Designing a nanobody against a viral uracil-DNA glycosylase-like protein

The target is a uracil-DNA glycosylase-like domain-containing protein from a viral metagenome.

Target sequence: MSLIYEINNLQTNWKDWFLNYSKEICEIDKKLSEEKPLYNTLSIFPKQEHIFRCFNYFNIKNTKVVIIGQDCYHGKNQANGLCFSVDNEIKNPPSLRNILKELNSDLEIKRTSSDFTDLGQQGILFLNCSLTVLEKSPLSHMEYWYKLTNQVIEKISSDNENIVFVLWGNFAKNKKKYIDTKKHFILEATHPSPLSANRGEFFGCKHFSKINELLL

Starting nanobody, numbered sequentially along the chain: QVQLVESGGGLVQAGDSLRLSCAASGLTFSRYLMGWFRQAPGREREFVASITSGGSTRYGTDSVKGRFAISRDNAKNTMYLQMNSLKPEDTAVYYCAAKSLSRLLGPPDYWGQGTQVTVSS

Backbone model:
């Protein structure tokens, strides 16, 4: 695993920001490398080249929306470097199915694409707070990443104004402490997982049309 | 080709009312988020109000909210801005704008040429 290599391949000014945290990146890389011999039959997700994918679509000051995820999907071929997203040929995980349902209902469209690359190119940062996960082991790398990704949120908040932060569920809502809520818009709802979405406010939250209205 | 044409501007006195219209052609109107913007001399263009295809509204400032009312008639491909209790500070060129619902982000796709509203004291 070589996280510094992947950071040097970034085409945005996130490259320079992450290189200022090269000590922290190297400590994470060391922990992942020490873990790898112990899980020889299990993979780390997403693929190495996708770990920093969400940072490669636009510069920090071009950020328009931040959607905060907790952890990567831990099944084979699911995590693609954008929170909640999977490649189009992959069966939609339950939370993603509910996100697409609300998107289609809210915007009155019929989107079937589960790959959020187009939305990433438009200025949405699909940020997981853990950029890697061990196969079948949810939350396994949270302790490696959370301090760094908290700093990502704080950097975005400090460098910009009028960003829309989308916080679904209690984990994401707790990230408000890294956001200057006087400078930015906060959209909160329950988590899109079937357990939370059917019992809470996720369906009907209309966050996608609100994003369009706030950023019109 | 898409066209947005504003009408209903003019010179009025403070306290008067005025109704702006935006007639749209060359697009499927119900597929667009519609909005009004205004630009006073020497100032940057500012958001006034928007309305979704389903009728949900948003207003730019508290001073506009409560005095202005945006509406749309999808059957007539027309958006309206009812402006009540007009003040000299409302003097500006008012622009109609349309943003496609098929894209989650991005600036308005189309703009009108604008209509002048002048409010004398």
């Amino acid at each position: 695993m070589s996280l510094i290599y992947e950071i040097n391949n970034l085409q945005t000014n996130w490259k320079d920001w992450f290189l200022n945290y090269s000590k922290e990146i190297c400590e994470i890389d060391k922990k992942l490398s020490e873990e790898k011999p112990l899980y020889n039959t299990l993979s780390i997700f997403p693929k190495q080249e996708h770990i920093f994918r969400c940072f490669n679509y636009f510069n920090i000051k071009n950020t328009k929306v931040v959607i905060i995820g907790q952890d990567c999907y831990h099944g084979k071929n699911q995590a693609n470097g954008l929170c909640f997203s999977v490649d189009n040929e992959i069966k939609n995980p339950p939370s993603l199915r509910n996100i697409l349902k609300e998107l289609n209902s809210d915007l009155e469209i019929k989107r079937t694409s589960s790959d959020f690359t187009d939305l990433g190119q438009q200025g949405i940062l699909f940020l997981n707070c853990s950029l890697t996960v061990l196969e079948k082991s949810p939350l396994s790398h949270m302790e490696y990443w959370y301090k760094l990704t908290n700093q990502v949120i704080e950097k975005i908040s400090s460098d910009n104004e009028n960003i829309v932060f989308v916080l679904w569920g209690n984990f994401a809502k707790n990230k408000k402490k890294y956001i200057d809520t006087k400078k930015h818009f906060i959209l909160e709802a329950t988590h899109p997982s079937p357990l939370s979405a059917n019992r809470g406010e996720f369906f009907g939250c209309k966050h996608f049309s609100k994003i369009n209205e706030l950023l019109l | 080709q898409v066209q947005l044409v504003e009408s209903g501007g003019g010179l009025v006195q403070a306290g008067d009312s005025l109704r702006l219209s935006c007639a749209a052609s060359g697009l499927t109107f119900s597929r667009y988020l519609m909005g009004w913007f205004r630009q006073a001399p020497g100032r940057e263009r500012e958001f006034v109000a928007s309305i979704t295809s389903g009728g949900s509204t948003r207003y730019g400032t508290d001073s506009v909210k409560g005095r202005f009312a945006i509406s749309r008639d999808n059957a007539k491909n027309t958006m309206y801005l009812q402006m009540n209790s007009l003040k000299p500070e409302d003097t500006a060129v008012y622009y109609c704008a349309a943003k496609s619902l098929s894209r989650l982000l991005g600036p308005p796709d189309y703009w009108g040429q604008g209509t002048q509203v002048t409010v004398s004291s």

Every structure and every gain or loss of binding described here is a computer prediction, and none has been measured.

The first candidate carries Ser53Gly in CDR2, where the binder's serine makes no lasting contact with the target. The predicted outcome for engagement of the target is no change. Glycine makes no lasting contact either, so this side chain seems to contribute little. The starting design remains the running best.

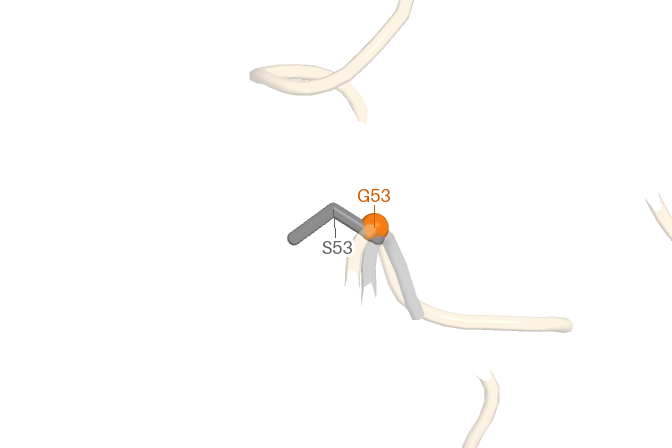
Ser53Gly has no target residue near enough to draw; close-ups show the old side chain in gray, the new one in orange and target residues in blue. Throughout, dashed lines are the polar contacts of just the one model drawn; only those that persist from model to model count as bonds in the text.

Next comes Thr52Lys, replacing a CDR2 threonine that rests against the target's Glu213. Carrying it, the binder is predicted to be about as strong as the running best, and the change is not kept. Lysine preserves the contact and adds a salt bridge to Glu213. That may earn little because both charges must shed water to pair.

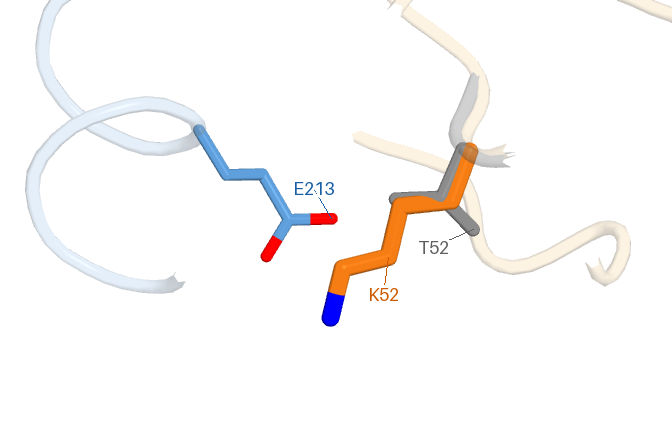
Thr52Lys is shown with the target's Glu213.

In CDR1, Arg31His replaces an arginine that only grazes the target's Glu108. Modelled binding is diminished, and the change is dropped. The complex cannot be placed reliably, but histidine, shorter and mostly neutral, is plausibly a poorer partner for a glutamate.

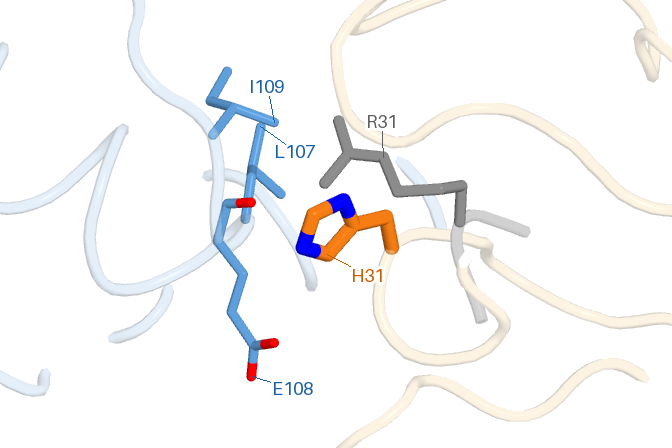
Arg31His is shown with the target's Leu107, Glu108 and Ile109.

Ser50Glu alters a CDR2 serine that lightly brushes the target's Glu213 and Leu216. According to the prediction, it makes the binder worse at holding the target, so serine stays. No dependable structure emerges. A larger, negative side chain may be crowded here, or repelled by Glu213.

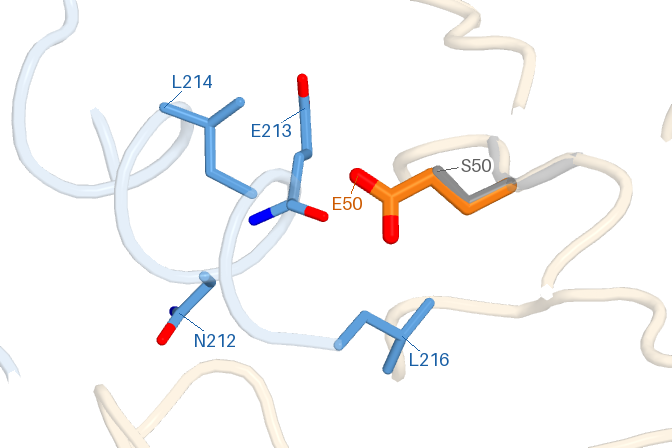
Ser50Glu is shown with the target's Asn212, Glu213, Leu214 and Leu216.

Leu104Thr moves to CDR3, where the leucine nestles against a hydrophobic patch formed by the target's Leu119, Ile124, Phe208 and Ile211. Against the running best, it is predicted to leave a poorer binder, and it is set aside. The binding arrangement becomes uncertain. Threonine is shorter and partly polar, so it probably covers the patch less well.

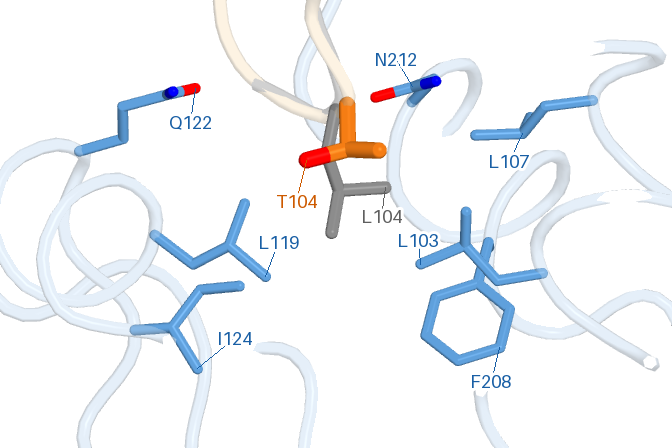
Leu104Thr is shown with nearby target residues, including Leu119, Ile124 and Phe208.

Leu104Arg replaces the same leucine on the same patch with a long, charged residue. The computed outcome is a loss, again without a trustworthy structure, and leucine is retained. Burying a charge among hydrocarbon side chains is costly. Together, the two substitutions suggest that this site needs nonpolar bulk.

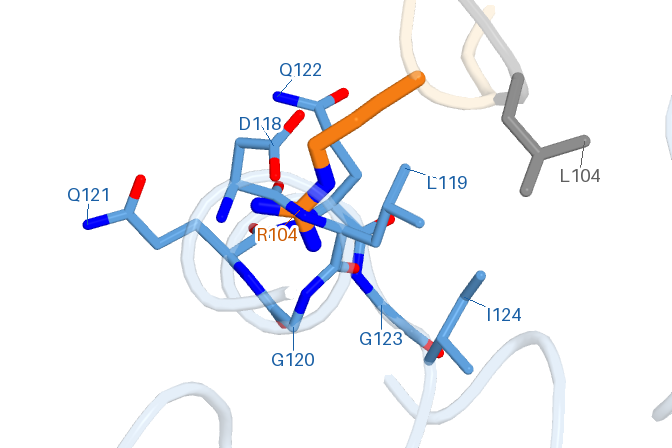
Leu104Arg is shown with target residues including Leu119, Gln122 and Ile124.

Arg103Gly removes a CDR3 side chain from a residue in only marginal contact with the target's Asn212. Carrying it, the binder is expected to be much like the running best, which stays as it is. The glycine backbone hydrogen-bonds to Asn212, and elsewhere the binder's Arg31 forms a salt bridge with the target's Glu108. The side chain at 103 appears dispensable.

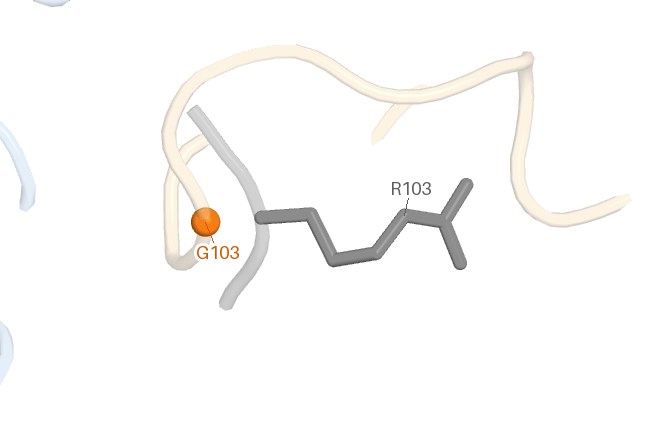
Arg103Gly is shown with no target residue close enough to draw.

Lys99Thr shortens a CDR3 lysine that lies against the target's Asn212 and Leu216. Predicted binding is reduced, and the lysine stays. The new contacts cannot be established. Lysine's long hydrocarbon stem can serve as a packing surface, and threonine may lack the reach.

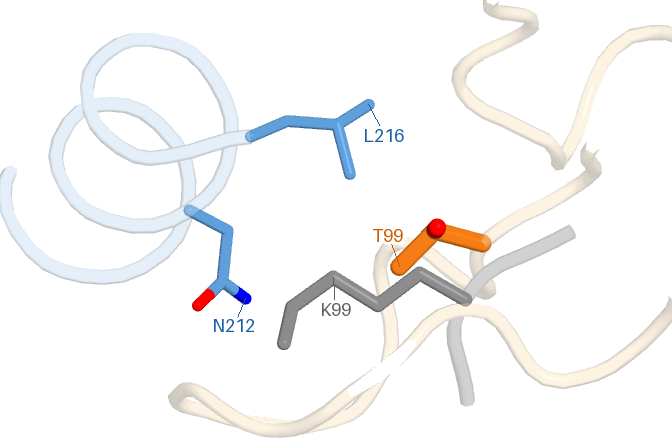
Lys99Thr is shown with the target's Asn212 and Leu216.

The next candidate combines Leu104Arg and Leu105Trp in CDR3. The first leucine covers the hydrophobic patch, and the second touches the target's Val65, Gln122, Ile124 and Ile211. According to the prediction, the pair makes the binder worse at holding the target, and neither is kept. The complex is poorly defined. Since Leu104Arg already loses on its own, we cannot judge the tryptophan, except that it brings no rescue.

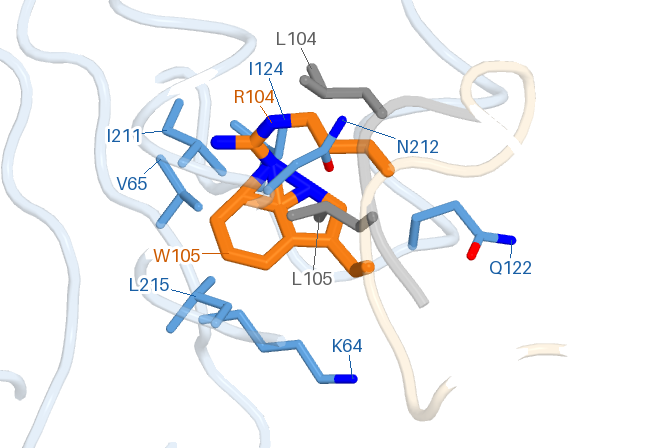
Leu104Arg and Leu105Trp are shown with target residues including Val65, Gln122, Ile124 and Ile211.

Another pair is Thr52Ser in CDR2 and Ser100Asp in CDR3. The threonine rests on the target's Glu213, while the serine has no persistent contact. Against the running best, these changes are predicted to give a better binder, and both are carried forward. Ser52 still meets Glu213, Asp100 has no persistent contact, and the binder's Arg31 gains a salt bridge to the target's Glu108. That bridge also appeared with Arg103Gly without benefit, so the contacts do not explain the gain, and neither change can be credited alone.

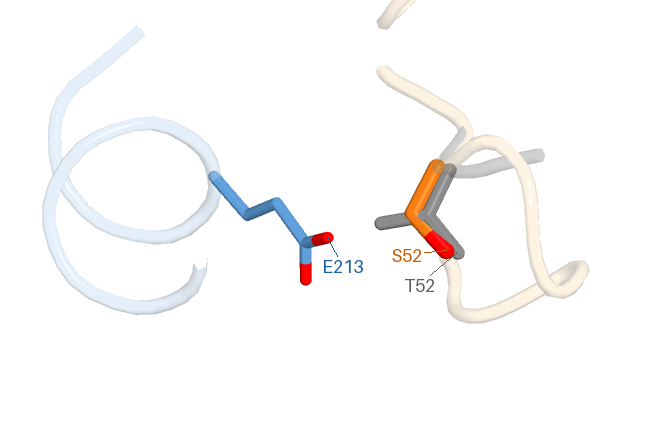
Thr52Ser is shown with the target's Glu213.

Ser102Arg replaces a CDR3 serine that skims the target's Leu107 and Ile109. The predicted outcome is a large improvement, making this the running best. Arginine now lies against Ile109, while the bridge between the binder's Arg31 and the target's Glu108 disappears. Arginine's long stem probably covers nonpolar surface that serine could hardly reach. Notice that a charged residue can contribute through packing.

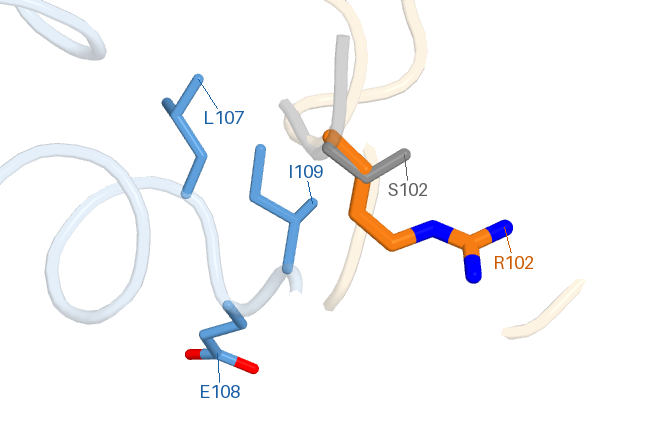
Ser102Arg is shown with the target's Leu107, Glu108 and Ile109.

Ser50Thr adds a methyl group to the CDR2 serine that brushes the target's Glu213 and Leu216. Carrying it, the binder is predicted to be far weaker than the running best, so it is discarded. Threonine makes the same faint contacts, which leaves the loss unexplained. Since glutamate also lost here, the position may have little room for anything larger than serine.

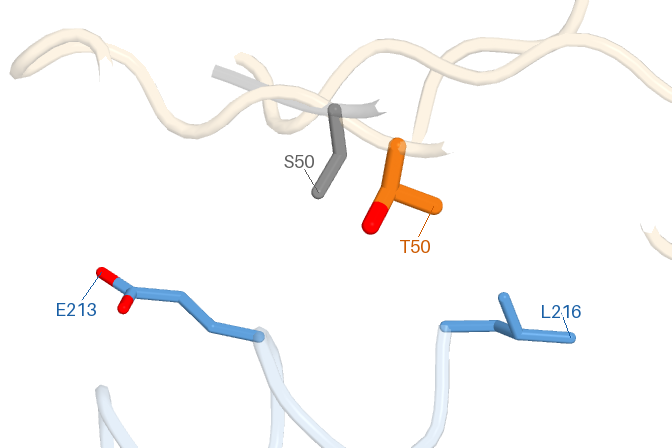
Ser50Thr is shown with the target's Glu213 and Leu216.

Lys99Tyr and Pro108Lys arrive together in CDR3. In the running best, the lysine leans on the target's Leu216 and the proline just reaches it. Modelled binding is greatly diminished, and both changes are dropped. No reliable placement is found. A rigid ring may fit poorly where lysine lay, or losing proline may loosen the loop; this candidate cannot separate the two.

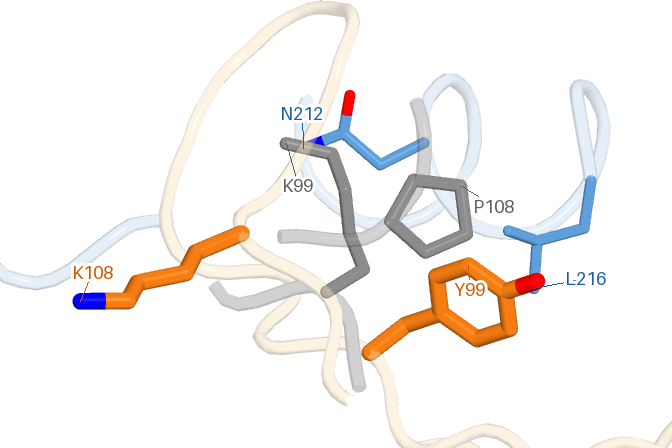
Lys99Tyr and Pro108Lys are shown with the target's Asn212 and Leu216.

Leu101Phe replaces a CDR3 leucine in slight contact with the target's Leu107 and Asn212. According to the prediction, it makes the binder far better at holding the target, and it joins the running best. Phenylalanine settles against Leu107 and Glu108, and its backbone hydrogen-bonds to Asn212. The broad ring likely fills space that leucine left open, and may steady the backbone too.

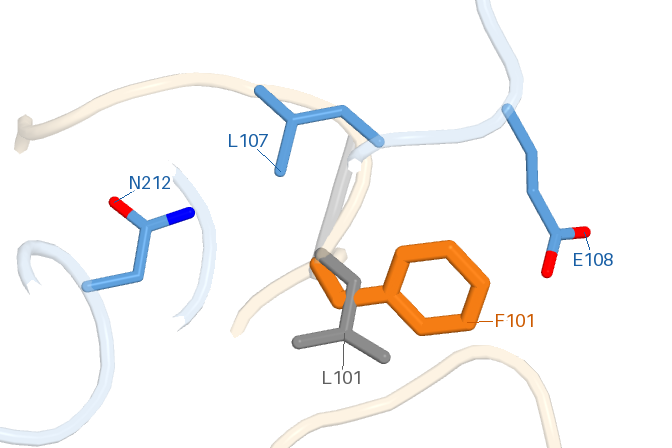
Leu101Phe is shown with the target's Leu107, Glu108 and Asn212.

Leu33Asn in CDR1 is paired with Arg102Leu in CDR3. The leucine presses against the target's Asn212, Glu213 and Leu216, and the arginine against Ile109. Against the running best, the pair is predicted to leave a far poorer binder, and neither is kept. The structure is too uncertain to read. Asparagine may spoil nonpolar packing, or leucine may lack arginine's reach and charge, but the loss cannot be assigned to either.

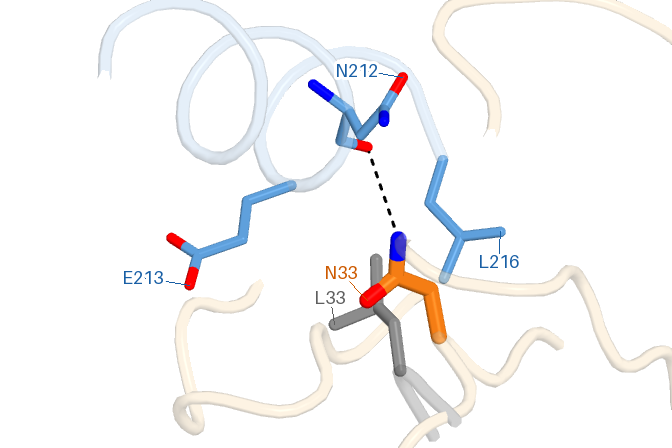
Leu33Asn is shown with the target's Asn212, Glu213 and Leu216.

The best design overall carries Thr52Ser, Ser100Asp, Leu101Phe and Ser102Arg. It is predicted to bind far better than the starting nanobody, with a confidently modelled interface.

Final sequence: QVQLVESGGGLVQAGDSLRLSCAASGLTFSRYLMGWFRQAPGREREFVASISSGGSTRYGTDSVKGRFAISRDNAKNTMYLQMNSLKPEDTAVYYCAAKDFRRLLGPPDYWGQGTQVTVSS

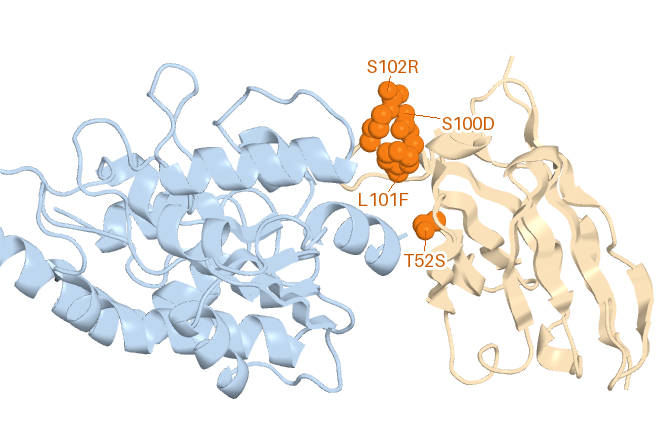
The final complex has the target in pale blue, the binder in pale orange and the side chains that differ from the start as orange spheres.

For this target, the predictions favor nonpolar packing by CDR3. The binder's Leu104 covers the target's Leu119, Phe208 and Ile211, with Leu105 alongside on Gln122, Ile124 and Ile211. The largest predicted gains come from extending light contacts into fuller ones: an aromatic ring at binder position 101 against the target's Leu107 and Glu108, and a long arginine at 102 against Ile109. The backbones of binder residues 101, 103 and 105 hydrogen-bond to the target's Asn212.

The end of the target chain provides the other anchor. Its Leu216 is surrounded by the binder's Leu33, Phe37, Phe47 and long-stemmed Lys99, while the binder's Arg58 hydrogen-bonds to the nearby target backbone. The two phenylalanines and Arg58 were never varied, so their importance is inferred from contacts alone.

The predictions argue against polar or charged residues at binder position 104, shortening Lys99, enlarging Ser50 and exchanging Arg31 for histidine. Positions 53 and 103 tolerate glycine, and an added salt bridge does not by itself promise stronger predicted binding.